Biochemist: The target is a DUF892 family protein from Rubrobacteraceae: MSDTQGLRRKLVEYVEYVRALEQNVLLQLDSLILNTRDPELAGIFRQHKEETRDQQRRLRERRTALGRGLGLSSARKDLAAIAAAQVKGVGDVLRPDKGVQNARDAFVTEHAEIAAYELLGRLAERAGDRETAEVARVNRAEEEAMAARIAENWDRFLDLDLREQGLGSRA

The starting binder is a nanobody, numbered sequentially along its chain: QLQLVESGGGLVQAGGSMRLSCAASGSISGLMMGWHRQAPGKQRELVAAIWDDRIDYDDSVKGRFTISRDNTKNTVYLQMNSLKVEDTAVYYCARMGPGIFGPHYWGQGTQVTVSS

In silico complex, binder last:
């Protein structure tokens, strides 16, 4: 098997990994929108939900173009195992600091996605797949912009969290 | 482990109505619950979600679908009115993850088919 053919198989596997990552992020954005009581902050997550739908579409198009029947299974299990790890069930009802927690966790997740798209772009370049490299660049830029939107709102997330705990009334 | 069982799916004419039920094996009080759907060849997407006093609907179903819950029966409902062919999908009940790191738990799904 040539190095080029091996690189393309590796690229397909990593595209499938990133697709699975984005599907989980999409589902978690649904939860964040529902549990973010500040409409402007919820709007930031809702905007990013639409960006994530577009990222999924771009990745699906690249997966189709790269061909069926190449190396499909391993990356999905890693992400599924992460997704299956329960942080908490009933206990989330008893955690009043969700605003700060949500902002922190979303920011970390955006940076995990930035790293994933950085590596996808570099692998695509080595495999000679300029179109997948371009999708990685576009998707990474959207994740960087989202991380910036979160960071522009740290005080607003903190105010929301303190208000939910009865500590931050300003009105 | 919370078990979710959907029921109420089937064949219905466009313009018709259908009610889906999701029976949970334990308490759903305080949990984020939702209905998702997956049409052939598409990814699973949120239809409606309910938590505490908040409800969220996908834009494609606003005004037509209503999510509700009965905590004493540990059951979540989806009332679907003015059904369209585009609503054809497998509908899944979910206990939704509370944030980025919490997974969704899914039922087996129930098929809804809307004929023209």

Where do they meet?

Structural biologist: Mainly along the target helix from Q23 to N35. The binder's CDR1 and CDR2 cover target L34 and N35, CDR2 aspartates pair with target R37, R46 and R53, and CDR3 lies across target L27, Q28 and S31. All structures and binding effects here come from computation, not measurement.

Biochemist: If W51Y, P98T and P103D are made together, does binding suffer?

Structural biologist: No, predicted binding improves, making this candidate the current lead. Binder D103 forms a salt bridge with target K88, which proline cannot. Binder Y51 keeps target L34 but loses N35, while T98 retains proline's backbone hydrogen bond to that asparagine. The three changes' contributions cannot be separated here.

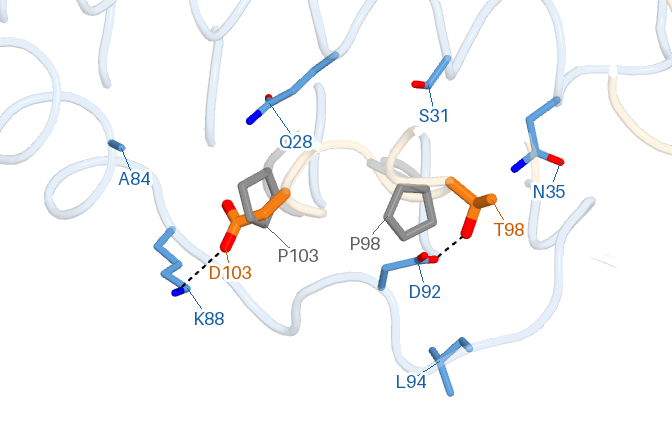
P98T and P103D near target N35 and K88, with old side chains gray, new ones orange and target residues blue. The close-ups each come from a single predicted structure, whose polar contacts are dashed; a bond that most other predictions lack is treated as absent in the text.

Biochemist: Suppose I introduce T98F. What happens to binding?

Structural biologist: Predicted binding stays put, so threonine remains. The backbone hydrogen bond to target N35 goes, and the ring only grazes its surroundings. New salt bridges from binder D52 and D53 to target R37 may compensate.

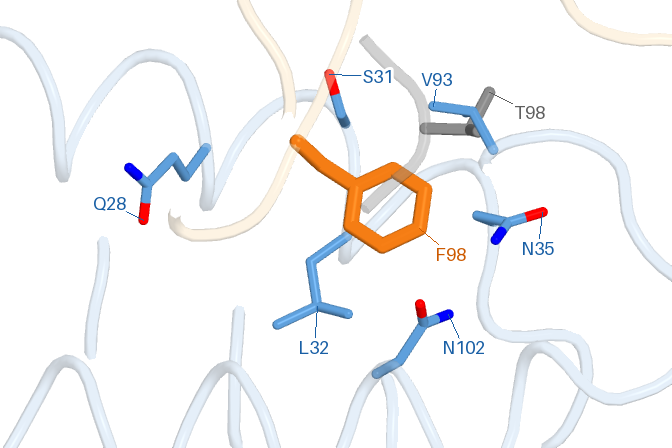
T98F near target Q28, S31 and N35, with the old binder laid onto the new pose.

Biochemist: Does G97R improve or worsen binding?

Structural biologist: It improves modelled binding and joins the current lead. The backbone still bonds to target S31, while the new side chain lies against Q28 and hydrogen-bonds to N24 on that helix. This extra reach probably outweighs the contacts lost nearby in CDR3.

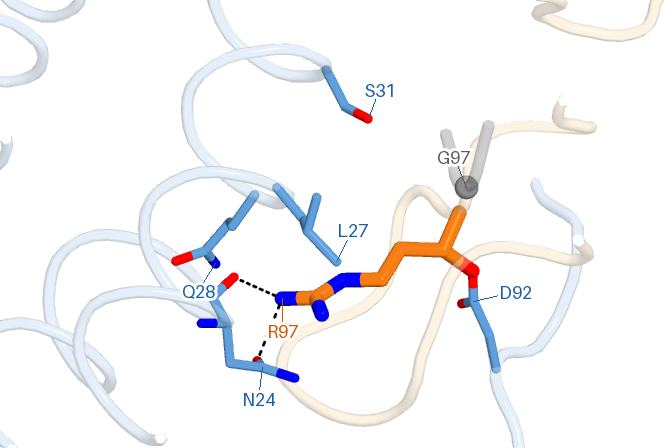
G97R with target N24, Q28 and S31.

Biochemist: Predict the effect of H104Y on complex formation.

Structural biologist: It is predicted to be disfavoured, so histidine stays. Tyrosine still rests on target L27 and adds hydrogen bonds to its backbone and to target S31. However, binder R97 and G102 lose their bonds to target N24, which may cost more.

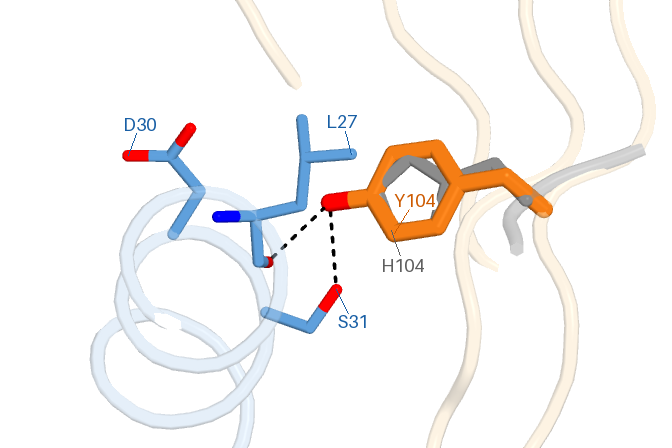
H104Y beside target L27, D30 and S31.

Biochemist: Do R54K, D56Y and T98R together tend to improve or spoil binding?

Structural biologist: They are predicted to spoil it badly and are dropped. In the current lead, binder R54 bonds to target L34's backbone, D56 pairs with target R46, and T98 makes only glancing contact. The candidate has no reliable pose, so blaming lost CDR2 contacts is conjecture.

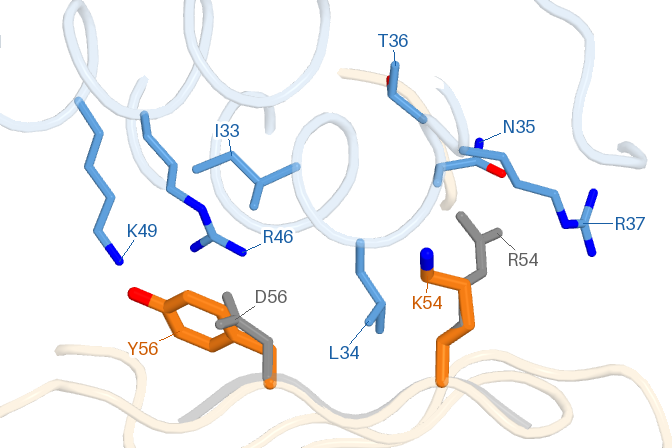
R54K and D56Y near target L34, R37 and R46, with the variant laid onto the earlier design's pose.

Biochemist: With D56E alone, would binding suffer?

Structural biologist: Yes, computed binding suffers, and the current lead stands. Glutamate keeps the salt bridge to target R46 and adds packing against target I33, so the contacts do not explain the decline.

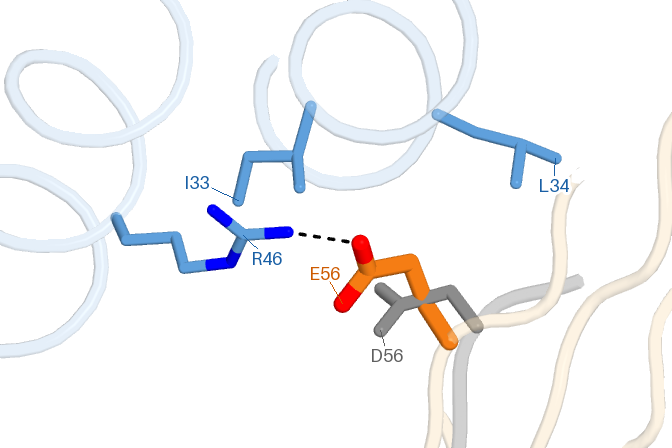
D56E with target I33, L34 and R46.

Biochemist: Say I combine R54M, T98Q and D103E. What happens?

Structural biologist: Predicted binding decreases sharply, and none is kept. The binder adopts a different pose: position 54 leaves target L34, N35 and R37 for A85, Q98 merely brushes target I82 and Q86, and position 103 loses target K88. No single change can be blamed.

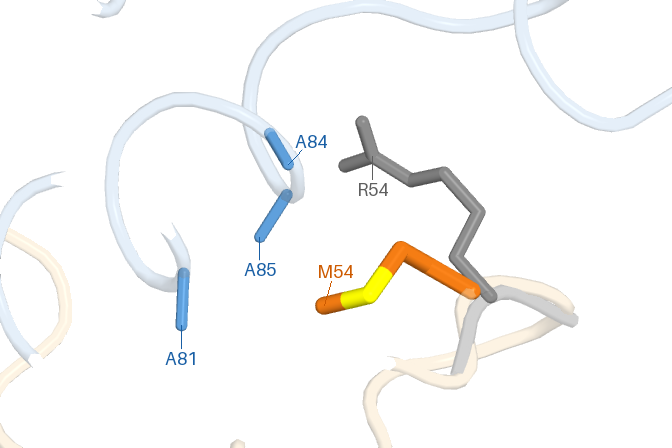
R54M near target A81, A84 and A85, with the old binder laid onto the new pose.

Biochemist: Can you tell me whether M32H improves or worsens binding?

Structural biologist: It greatly worsens modelled binding, so methionine stays. Methionine spans target S31, L34 and N35; histidine holds only L34, and binder R54 loses its bond to that leucine's backbone. A flexible, nonpolar chain probably fits this surface better than a polar ring.

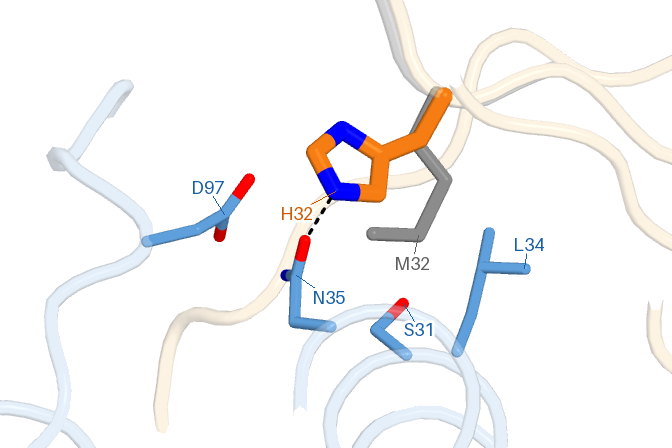
M32H beside target S31, L34 and N35.

Biochemist: What is the prediction for complex formation with D103P?

Structural biologist: It is predicted to be disfavoured, and aspartate remains. Restoring proline removes the salt bridge to target K88, and CDR3 loses hydrogen bonds to target N24. This reversal suggests binder D103 helps in its own right.

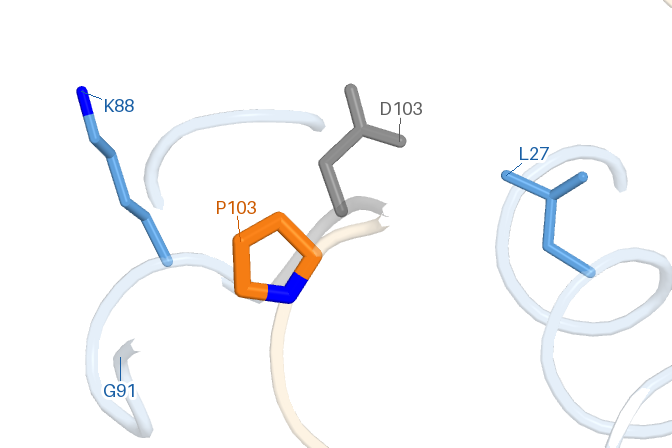
D103P with target L27, K88 and G91.

Biochemist: Does pairing D56E with I100R tend to improve or spoil binding?

Structural biologist: It is expected to improve it, and both enter the current lead. Binder R100 keeps isoleucine's packing against target D105 and V108 while adding a salt bridge to that aspartate. Binder E56 still pairs with target R46. Since D56E alone is unfavourable, arginine probably supplies the gain.

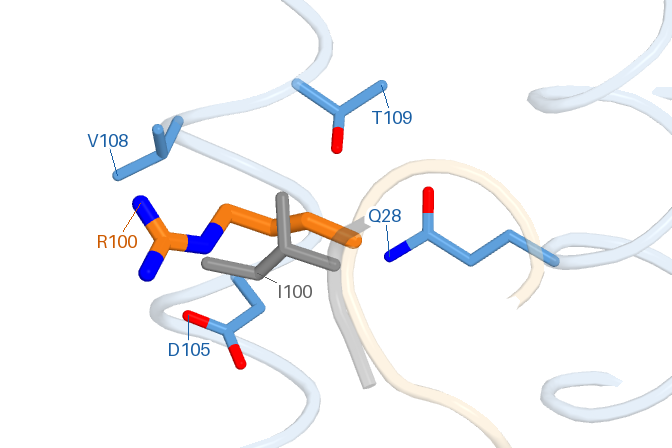
I100R near target D105, V108 and T109.

Biochemist: If M33I were made, would binding suffer?

Structural biologist: No, predicted binding actually improves, and the change is carried forward. Neither side chain touches the target steadily, but binder R97 gains packing against target V93, and binder F101 against target G89 and G91. Isoleucine may act indirectly by positioning CDR3.

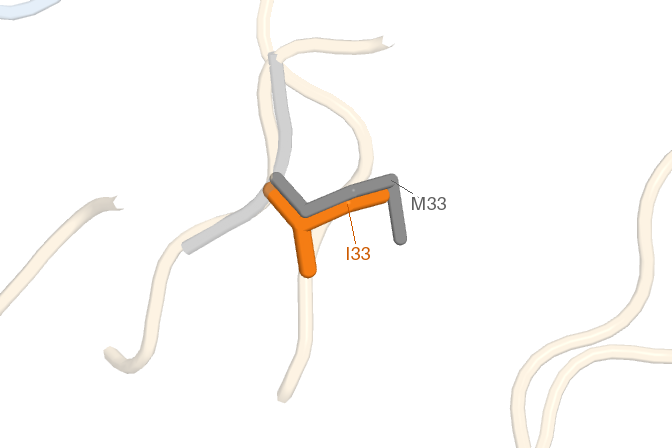
M33I, with no target residue close enough to draw.

Biochemist: Suppose I introduce F101N. What does binding do?

Structural biologist: Computed binding holds steady, and the current lead keeps phenylalanine. The ring covers target G89, V90 and G91; asparagine contacts only G89, adding a hydrogen bond between backbones. Binder R97 gains a bond to target D92 while R100 loses its salt bridge, so the effects may cancel.

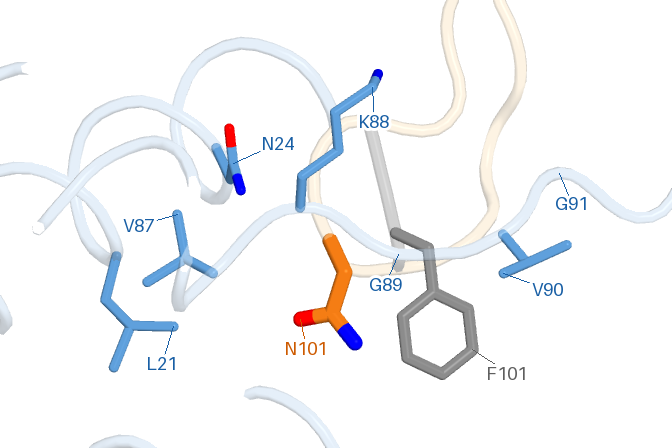
F101N beside target G89, V90 and G91.

Biochemist: On this lead, does T98F improve or worsen binding?

Structural biologist: It severely worsens predicted binding and is discarded. Binder T98 now hydrogen-bonds to target Q28, R95, D97 and N102. Phenylalanine only packs, against target L32, N102 and D105, and the pose shifts. The earlier neutral change probably hurts now because threonine has a polar network to lose.

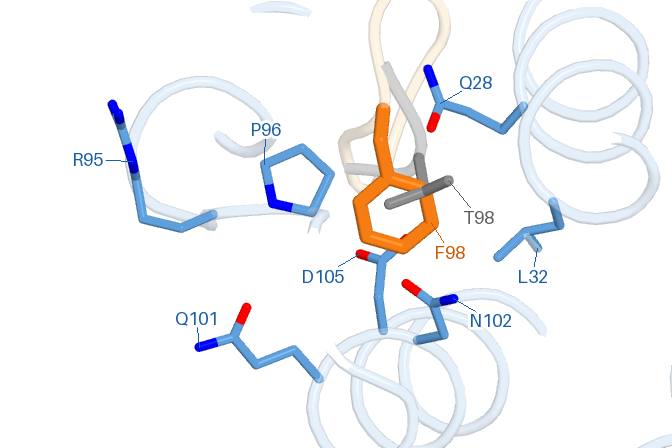
T98F among target L32, N102 and D105.

Biochemist: Predict how M32S, Y51L and T98S together affect complex formation.

Structural biologist: It is predicted to be disfavoured, leaving the current lead unchanged. Binder S32 trades packing against target L34, N35 and D97 for a hydrogen bond to N35. Binder L51 retains tyrosine's contacts, while S98 keeps bonds to target Q28 and D97 but loses those to R95 and N102. Smaller side chains may fill the site less well, though their effects are entangled.

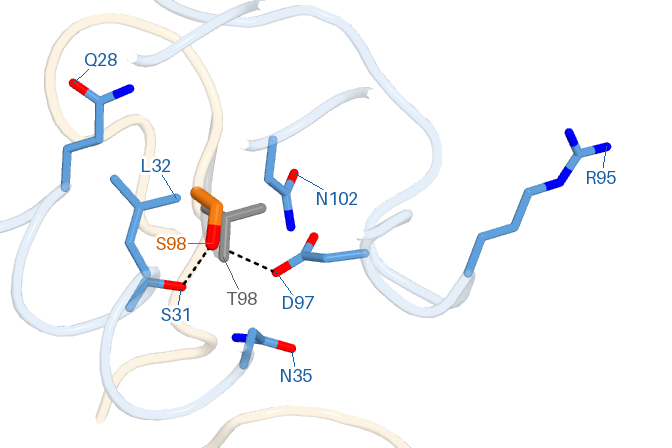
T98S with target Q28, S31, D97 and N102.

Biochemist: Does A49F tend to improve or spoil binding?

Structural biologist: It is predicted to spoil it drastically, so alanine stays. Alanine just skims target L34, and the candidate yields no trustworthy pose. Possibly there is no room for a ring.

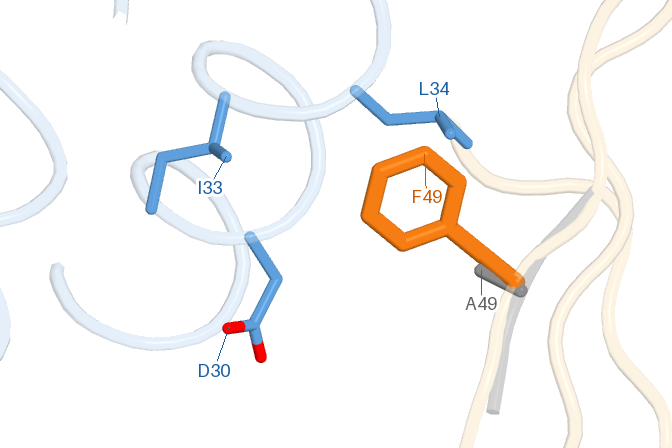
A49F near target D30, I33 and L34, with the variant laid onto the earlier design's pose.

Biochemist: Would binding suffer with R97Y?

Structural biologist: Yes, modelled binding suffers, and arginine is retained. Tyrosine preserves the backbone bond to target S31 but loses the salt bridge to target D97 and the bonds to the backbones of target V93 and R95. That loop appears to suit a long, positively charged hydrogen-bond donor.

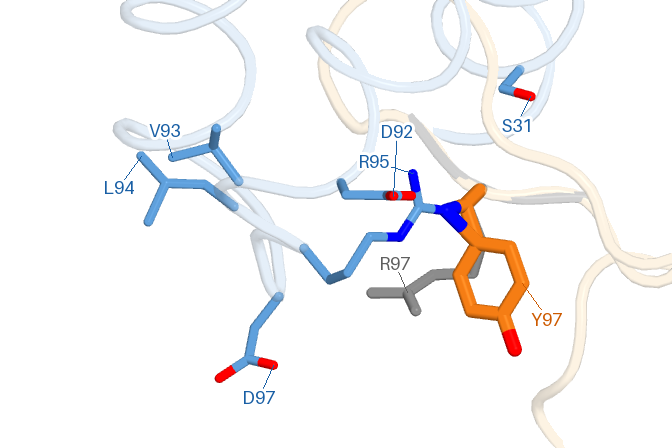
R97Y near target S31, V93, R95 and D97.

Biochemist: Which candidate is best overall?

Structural biologist: The one carrying M33I, W51Y, D56E, G97R, P98T, I100R and P103D. It is predicted to bind far better than the start, with a confidently modelled interface: QLQLVESGGGLVQAGGSMRLSCAASGSISGLMIGWHRQAPGKQRELVAAIYDDRIEYDDSVKGRFTISRDNTKNTVYLQMNSLKVEDTAVYYCARMRTGRFGDHYWGQGTQVTVSS

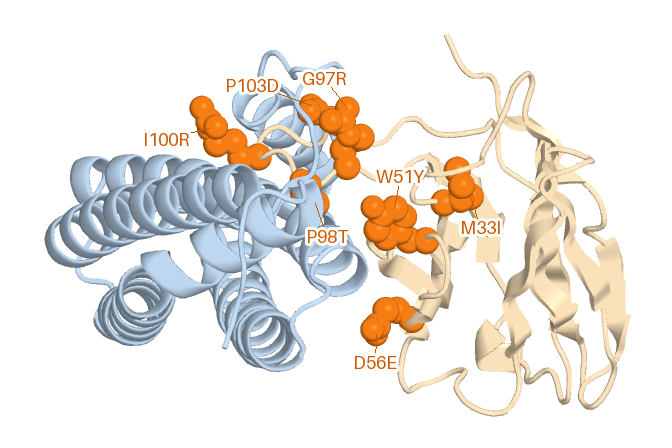
The final complex, with the target pale blue, the binder pale orange and side chains differing from the start as orange spheres.

Biochemist: What does this target want from a binder?

Structural biologist: The predictions favour packing along its helix, flanked by complementary charges. Binder M32, Y51 and R54 surround target L34, with R54 also bonding to the target backbone, while binder H104 and W106 cover target L27. Acids at binder 52, 53, 56 and 58 meet target R37, R46 and R53.

In CDR3, they favour arginines at 97 and 100, facing target D97 and D105, and a small hydrogen-bonding threonine at 98. Aspartate is preferred to proline at 103, although it ends up against target G91 and D92 instead of K88. Position 101 accepts phenylalanine or asparagine. Away from the interface, isoleucine is favoured at binder 33.

The predictions argue against histidine at binder 32, phenylalanine at 49, tyrosine at 97 or 104, and phenylalanine at 98 once its polar network forms. Both candidates replacing binder R54 fare badly, though each carries other changes, so keeping that arginine is the cautious choice.